The site considered here, on a bacterial polyketide cyclase, posed the problem of recognizing a surface with few polar side chains. It consisted of a loop and a neighboring helical segment, both rich in leucine, methionine and proline. A binder had to cover these nonpolar groups by shape and find hydrogen bonds where it could.

Target sequence: MKEYKASTTIRASPEKIWTILIDGASWPQWDPSCEKIEGRIAPGEKLKAFTKLSPGRAFPVKVSEFVPHQKMTWTGGMPLGLFKGVRTFTLTPRGDQVEFTLHEVFSGPMLALIGGSIPDMSDAFQKFVEGLKRRAET

Starting sequence of the 90-residue minibinder: SIFERTLAQVLRRSNAEIRRLDEQVPDPVRRRALNIKLYGGTQGVQIFYLAYMETKAKSLGVSPAEIARGKRLARRGFKGILAKIRRRIQ

The two are predicted to dock like this:
Amino acid sequence: MKEYKASTTIRASPEKIWTILIDGASWPQWDPSCEKIEGRIAPGEKLKAFTKLSPGRAFPVKVSEFVPHQKMTWTGGMPLGLFKGVRTFTLTPRGDQVEFTLHEVFSGPMLALIGGSIPDMSDAFQKFVEGLKRRAET
Amino acid sequence: SIFERTLAQVLRRSNAEIRRLDEQVPDPVRRRALNIKLYGGTQGVQIFYLAYMETKAKSLGVSPAEIARGKRLARRGFKGILAKIRRRIQ
Repeated sequence: MKEYKASTTIRASPEKIWTILIDGASWPQWDPSCEKIEGRIAPGEKLKAFTKLSPGRAFPVKVSEFVPHQKMTWTGGMPLGLFKGVRTFTLTPRGDQVEFTLHEVFSGPMLALIGGSIPDMSDAFQKFVEGLKRRAET
Repeated sequence: SIFERTLAQVLRRSNAEIRRLDEQVPDPVRRRALNIKLYGGTQGVQIFYLAYMETKAKSLGVSPAEIARGKRLARRGFKGILAKIRRRIQ
């Protein structure tokens, strides 16, 4: 199992943060690791994520959980559970602010072979939450 | 080796899904449709496994002869699985 997590506290409504999160076309404006998102961020939709960490490669994901203003989950990987990536976006009210958490877990037997090729996402995840914070607070 | 162990897990999971469809999807029209999907998915896994295994083995200094042997073993395993699935489609 391989896991990445970053959190930040944002001085904005959950509704405003959510509006930014589901606008895939604008992600490159605030997430420095995002090249683009193809597809609509909506329940059950299939997306292609393009990251600067793996140029030229699309990462197909499915929006597997979608609770407006609270949580969404993206699930990708290989068939048969051979490799699975689960990314969760969570908004938790903290008084008059919102704690945003980005969390990803990689699993499955192919991880033993390909795990060393997964880039270290710690810096990219930290920059993601900081970019979202700046976007939402302006 | 990690390559052989990983291949074994891939083939074991493909076999398990074939059995699951046989046992848990009694409608033959739906079962055939699911086997068609499984066939395409398994082909994709084969392509990915062979390409990645070769690249990783080269980076670890594995000899060309050992890489060729590993590819033959993998191709033989995938051929068997794909044949099992194909028979359920036809």

All structures and outcomes below came from computational prediction, and none from measurement. Each design carried one replacement and was compared with the parent, meaning the best design up to that point.

## Design 1: Q9W

Gln9, on the binder's first helix, lay against target Pro109. The predicted effect of Q9W on binding, judged against the parent, was a large reduction. The variant could not be placed on the target with confidence, so no contacts were assigned to Trp9. The rigid indole may have been too bulky for a space that suited a slender, flexible glutamine.

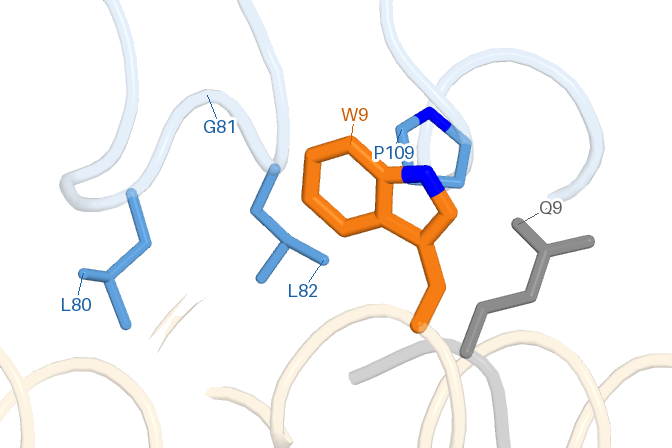
Q9W, with the old side chain in gray, the new one in orange, and target Leu80, Gly81, Leu82 and Pro109 in blue. Only one of the repeated predictions is pictured each time, with dashes for its possible hydrogen bonds; the text follows the consensus of the predictions, so the two can differ.

## Design 2: T6W

Thr6, one turn earlier on the same helix, touched target Met110 and Leu113. Following T6W, the binder was predicted to bind far more weakly. No reliable complex emerged. Although tryptophan can pair well with methionine and leucine, there was probably too little room for it where the binder met the target's helix.

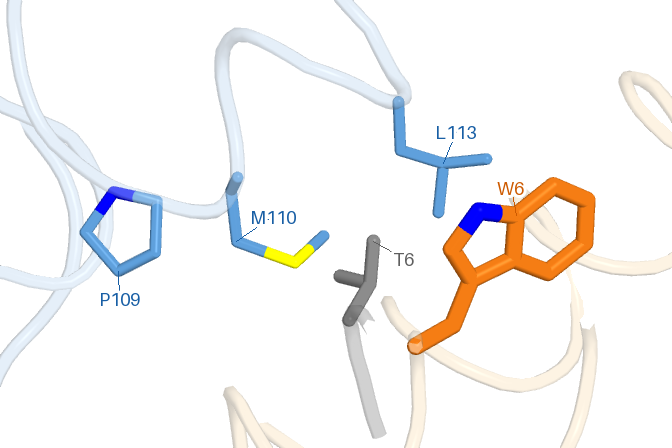
T6W, superimposed on the parent's pose, with target Pro109, Met110 and Leu113.

## Design 3: T6I

T6I kept the β-branched shape of binder Thr6 beside target Met110 and Leu113, but exchanged its hydroxyl for an ethyl group. Against the parent, computed binding was far weaker, and the binding geometry was again uncertain. Taken with T6W, this suggested that the position needed a small side chain, a hydroxyl, or both.

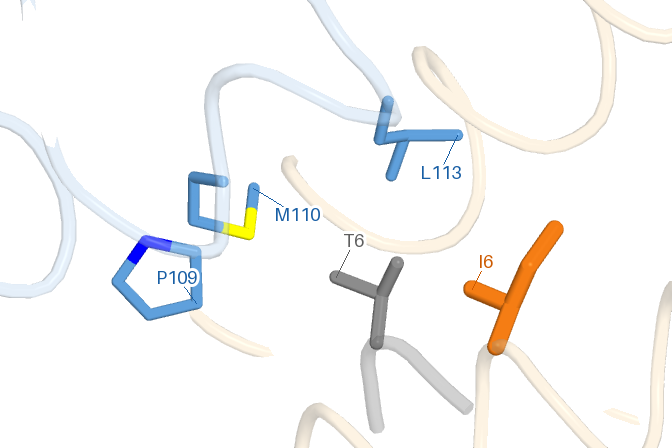
T6I, overlaid on the parent's pose, beside target Pro109, Met110 and Leu113.

## Design 4: F48W

Phe48, on the binder's second helix, contacted Met78 of the target loop and Met110 and Ile114 of the target helix. If tested, F48W was expected to come out far behind the parent. The prediction gave no trustworthy placement of the binder. A larger ring system between these two parts of the site may have held the surfaces apart.

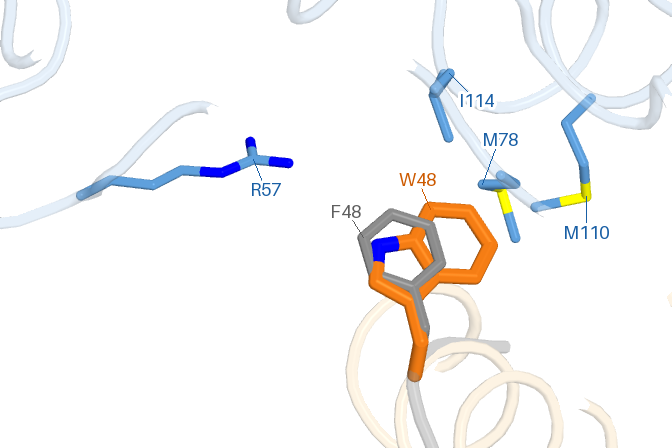
F48W, placed in the parent's pose, with target Arg57, Met78, Met110 and Ile114.

## Design 5: R13M

Arg13, on the binder's first helix, hydrogen-bonded to the backbone of target Leu80 and Gly81 while resting against Leu82 and Pro109. By the model's reckoning, the R13M variant was a far weaker binder than the parent. Its contacts could not be established. Methionine offers a long nonpolar chain but no side-chain donor, so loss of the bonds to the loop backbone was a likely cause.

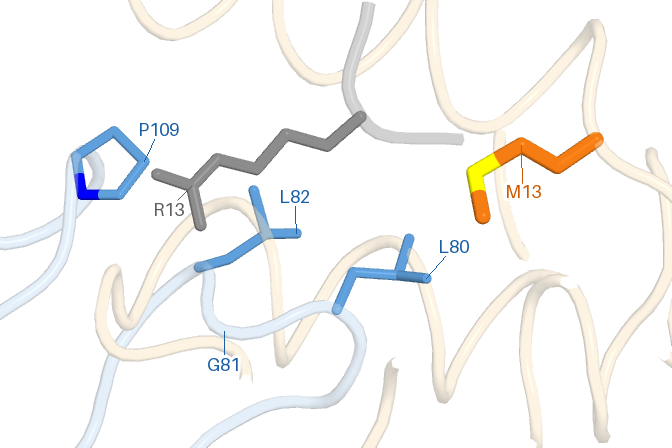
R13M, superimposed on the parent's pose, with target Leu80, Gly81, Leu82 and Pro109.

## Design 6: E17D

Glu17, a turn further along the first helix, leaned on target Leu80. E17D preserved the charge and removed one methylene. Its computed effect on binding was a large reduction relative to the parent, and no well-defined complex was obtained. Aspartate may have been too short to reach Leu80, and it is also less favorable than glutamate within a helix.

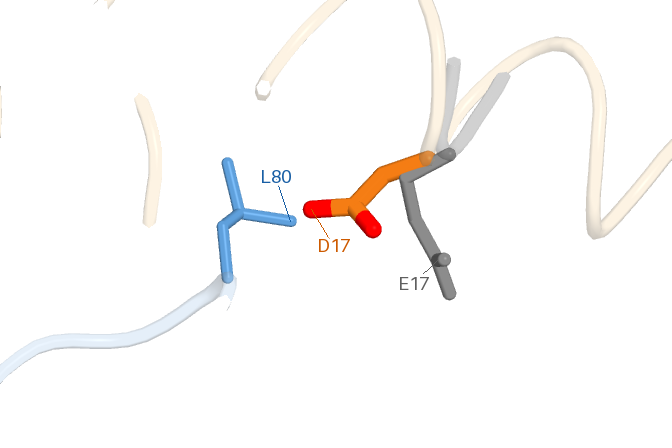
E17D, overlaid on the parent's pose, near target Leu80.

## Design 7: G41Q

Gly41, on the binder's second helix, only grazed target Pro79. Following G41Q, the binder was predicted to bind more strongly. Gln41 packed against Pro79, plausibly covering a part of the proline ring that glycine had left exposed. Removing a glycine may also have steadied the helix. This design became the parent.

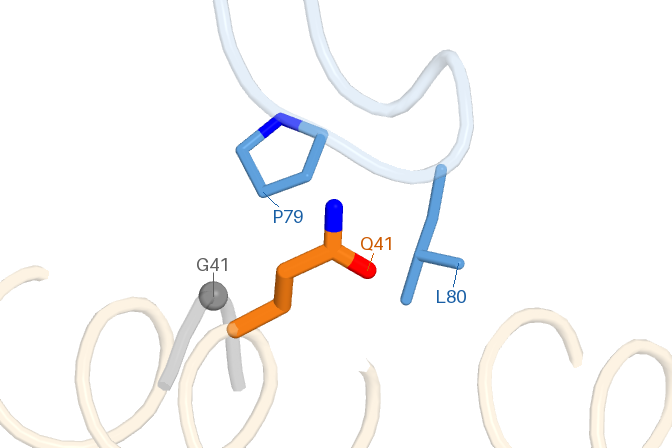
G41Q beside target Pro79 and Leu80.

## Design 8: R13Y

R13Y put an aromatic ring in place of the binder arginine that bonded to the backbone of target Leu80 and Gly81 and touched Leu82 and Pro109. Compared with the new parent, modelled binding was far weaker. Tyr13 lay against Gly81, Leu82 and Pro109, but the hydrogen bonds were gone. As with methionine, nonpolar surface apparently could not substitute for the guanidinium group's hold on the loop.

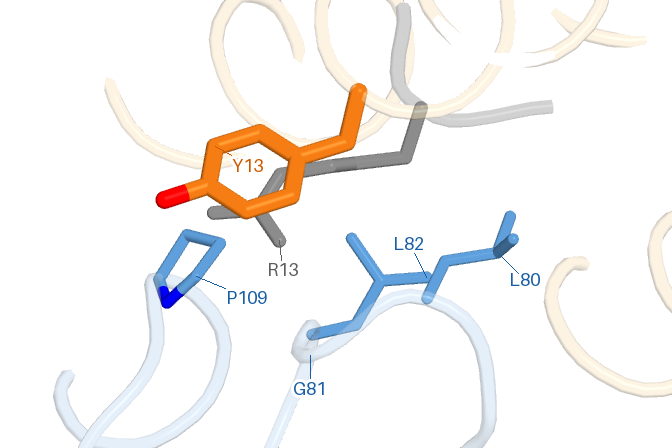
R13Y among target Leu80, Gly81, Leu82 and Pro109.

## Design 9: I2W

Ile2, near the binder's amino terminus, sat against target Ala112. In a test, I2W was expected to fall far behind the parent. Trp2 contacted target Leu113 instead, while binder Phe3 lost its contact with that leucine. Binder Thr6 and Val45 also parted from target Met110 and Pro79, respectively. The indole seemed to compete with Phe3 and disturb packing well beyond its own position.

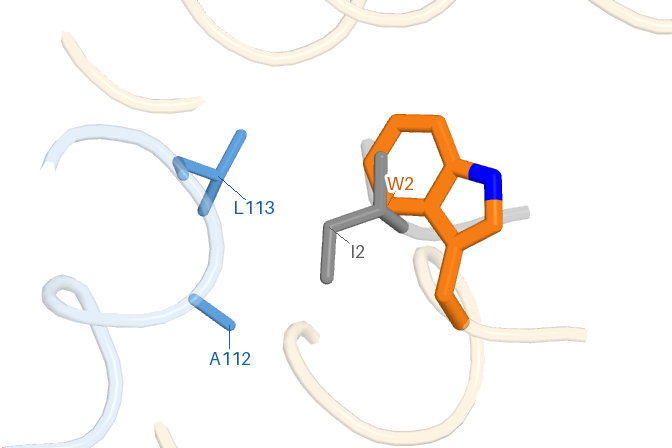
I2W with target Ala112 and Leu113.

## Design 10: S14I

Ser14, on the binder's first helix, made only marginal contact with target Leu80. The model rated the S14I variant a stronger binder than the parent. Ile14 packed against Leu80, and the gain probably came from giving that leucine a hydrocarbon partner in place of a short polar one. The design, carrying G41Q and S14I, became the parent.

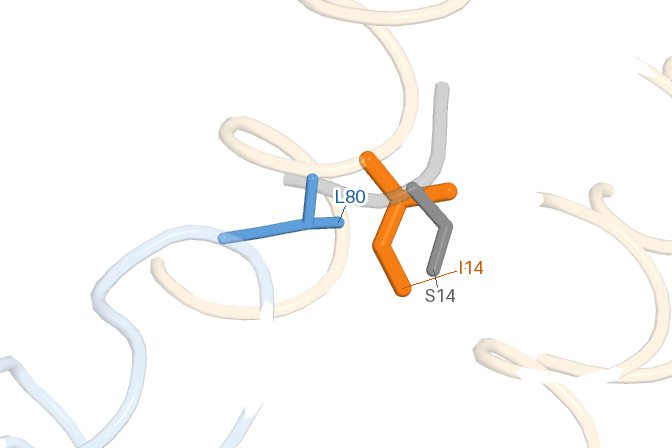
S14I next to target Leu80.

## Design 11: F48T

In this parent, Phe48 on the binder's second helix rested only on target Met78. The predicted effect of F48T on binding was an improvement. Thr48 kept the Met78 contact, and binder Tyr52, one turn away, shifted from target Met110 to Leu113. Together with F48W, this suggested that less bulk at position 48 let the helix settle better onto the site. F48T was carried forward with G41Q and S14I.

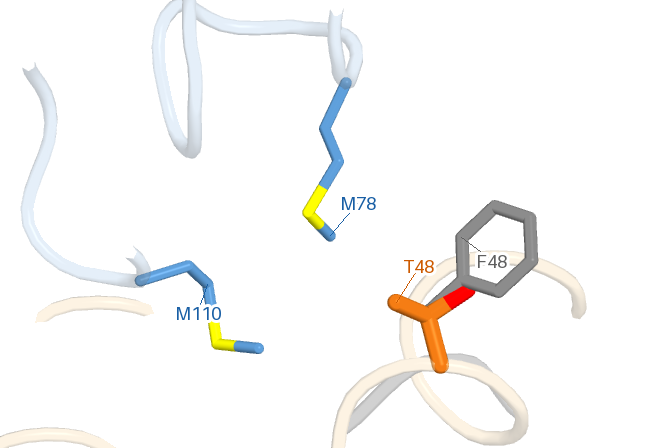
F48T with target Met78 and Met110.

## Design 12: V45I

Val45, on the binder's second helix, was nestled against Met78, Pro79 and Leu82 of the target loop. Following V45I, the binder was predicted to bind about as strongly as before. Ile45 touched the same residues, so the added carbon was apparently accommodated without contributing useful packing. The parent kept Val45.

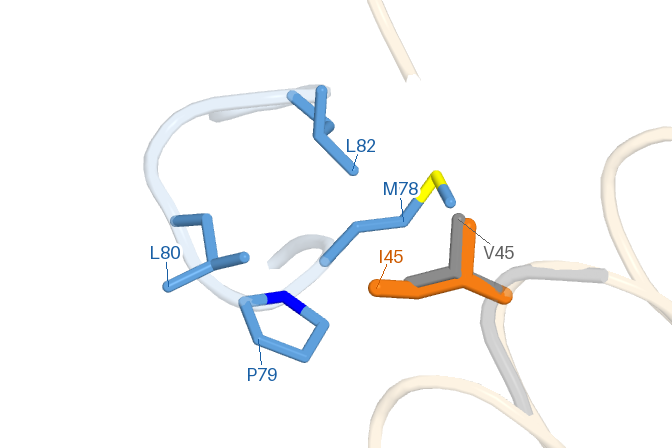
V45I facing target Met78, Pro79, Leu80 and Leu82.

## Design 13: I14V

I14V shortened binder Ile14, which covered target Leu80, by one carbon. Set against the parent, computed binding was roughly equivalent. Val14 still reached Leu80, suggesting that a compact, branched nonpolar group was sufficient at this position. Ile14 was retained.

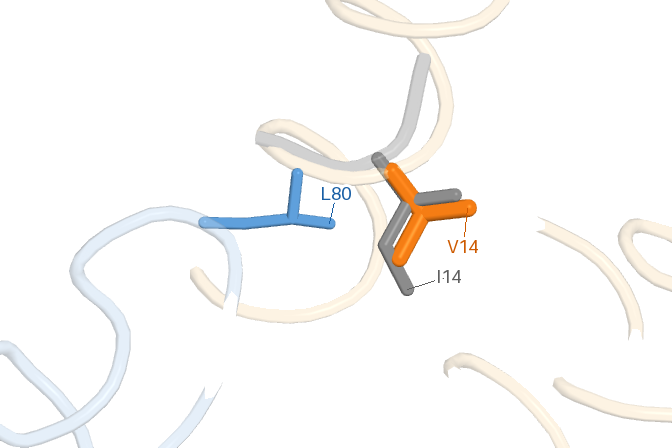
I14V beside target Leu80.

## Design 14: Y49F

Tyr49, on the binder's second helix, lay across target Met110 and Leu113. If tested, Y49F was expected to come out about level with the parent. Phe49 maintained contact with both residues, which implied that the ring did the work and the hydroxyl mattered little. The parent was unchanged.

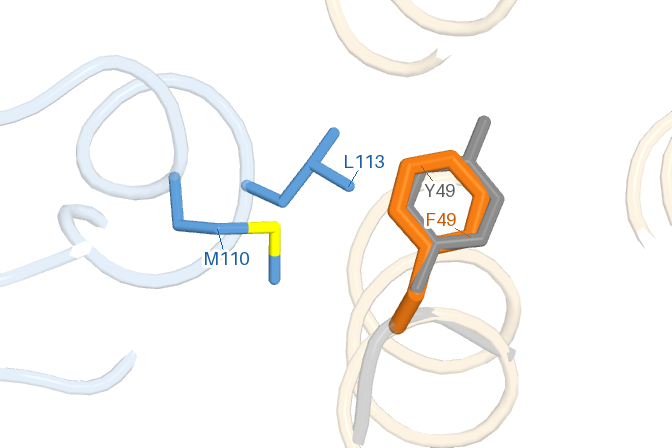
Y49F with target Met110 and Leu113.

## Design 15: Y49L

Y49L exchanged the same binder ring, spanning target Met110 and Leu113, for a smaller aliphatic side chain. By the model's estimate, this variant was a weaker binder than the parent. Leu49 touched Met110 but no longer Leu113. Hydrophobic character alone thus seemed insufficient without the reach and breadth shared by tyrosine and phenylalanine.

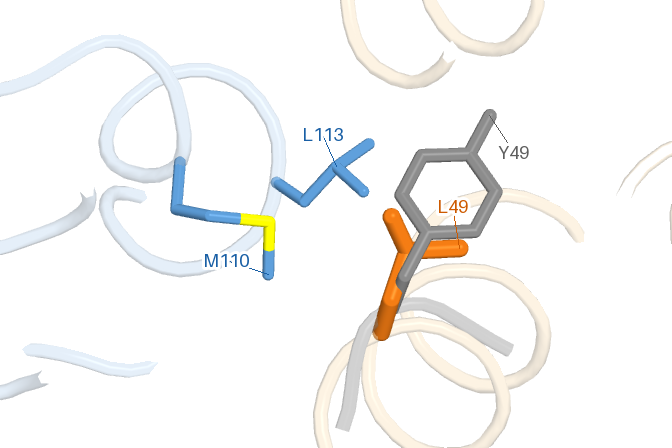
Y49L near target Met110 and Leu113.

## Design 16: V45L

V45L moved the branch point of binder Val45, which contacted target Met78, Pro79 and Leu82, one carbon outward. Judged against the parent, its predicted effect on binding was a reduction. Leu45 had the same partners, so its own contacts did not explain the result. Binder Tyr52, however, moved from target Leu113 back to Met110, reversing the shift seen with F48T. Since isoleucine had been tolerated, leucine's shape rather than its size may have altered how the helix sat.

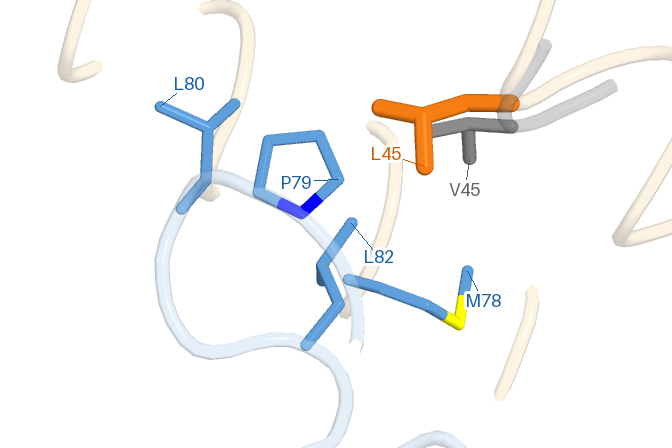
V45L facing target Met78, Pro79, Leu80 and Leu82.

## Design 17: I14W

I14W introduced an indole where binder Ile14 met target Leu80. After this replacement, the binder was predicted to bind far more weakly. It adopted a different pose, with Trp14 against Ile114 of the target helix. The space beside the loop, which accepted isoleucine or valine, probably could not hold so large a residue.

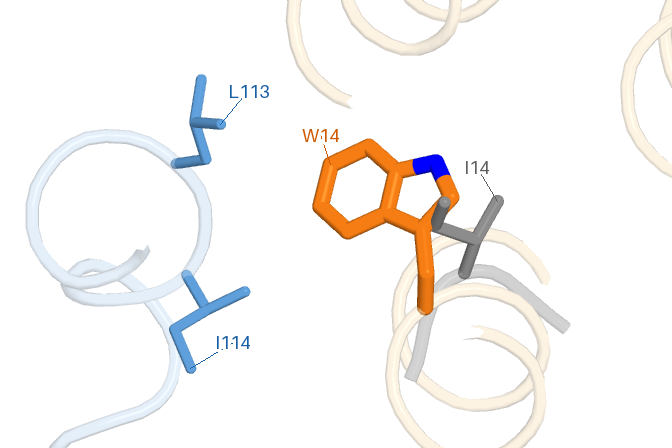
I14W, with the parent superimposed on the variant's pose, near target Leu113 and Ile114.

## Design 18: V10Y

Val10, on the binder's first helix, touched both Leu82 of the target loop and Met110 of the target helix. For V10Y versus the parent, modelled binding was far weaker. No dependable bound arrangement was found. The valine's location between the two halves of the site likely left no room for a phenol ring.

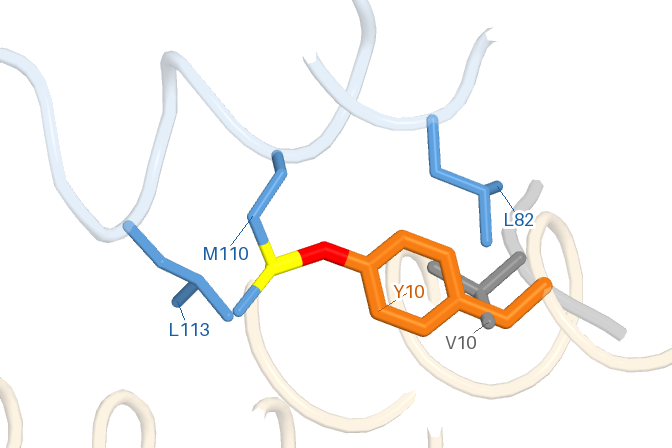
V10Y with target Leu82, Met110 and Leu113.

## Design 19: E17N

E17N replaced binder Glu17, a neighbor of target Leu80, with a shorter, neutral amide. On testing, it was expected to finish far behind the parent. The binder took up another pose, in which Asn17 had no consistent partner on the target. Because aspartate had also fared poorly despite keeping the charge, the likelier shared cause was loss of length or helix propensity.

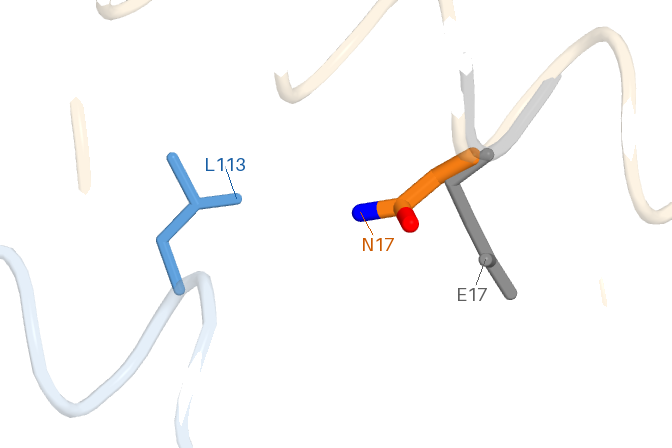
E17N, with the parent overlaid on the variant's pose and target Leu113 shown.

## Final design and site preferences

The best design overall was design 11, which combined G41Q, S14I and F48T. It was predicted to bind far better than the starting design, and its interface was modelled with confidence.

Final sequence: SIFERTLAQVLRRINAEIRRLDEQVPDPVRRRALNIKLYGQTQGVQITYLAYMETKAKSLGVSPAEIARGKRLARRGFKGILAKIRRRIQ

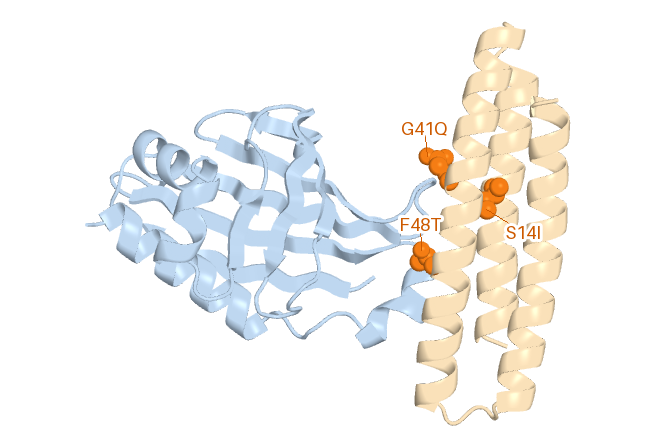
The final complex, with the target in pale blue, the binder in pale orange, and the side chains changed by S14I, G41Q and F48T as orange spheres.

Along the target loop, the predictions favored a polar anchor surrounded by close packing. Binder Arg13 supplied hydrogen bonds to the backbone of Leu80 and Gly81, and neither methionine nor tyrosine could stand in for it. Target Leu80 was best covered by isoleucine or valine at binder position 14 together with glutamate at 17. Glutamine was preferred to glycine at 41, opposite target Pro79, and β-branched valine or isoleucine was preferred to leucine at 45.

Along the target helix, the predictions favored an aromatic ring at binder position 49, spanning Met110 and Leu113. Binder Phe3, Tyr52 and Lys56 also surrounded target Leu113, although they were never varied. Compact residues suited the other positions examined: Thr6, Val10 and Thr48 in the binder's contact face, with Ile2 and Gln9 beside target Ala112 and Pro109.

The changes to avoid, on this computed evidence, were large aromatic residues at binder positions 2, 6, 9, 10, 14 and 48, isoleucine at 6, loss of Arg13, and shortening of Glu17. Nonpolar as the site was, the predictions favored side chains that fitted the available space over those that simply added hydrophobic bulk.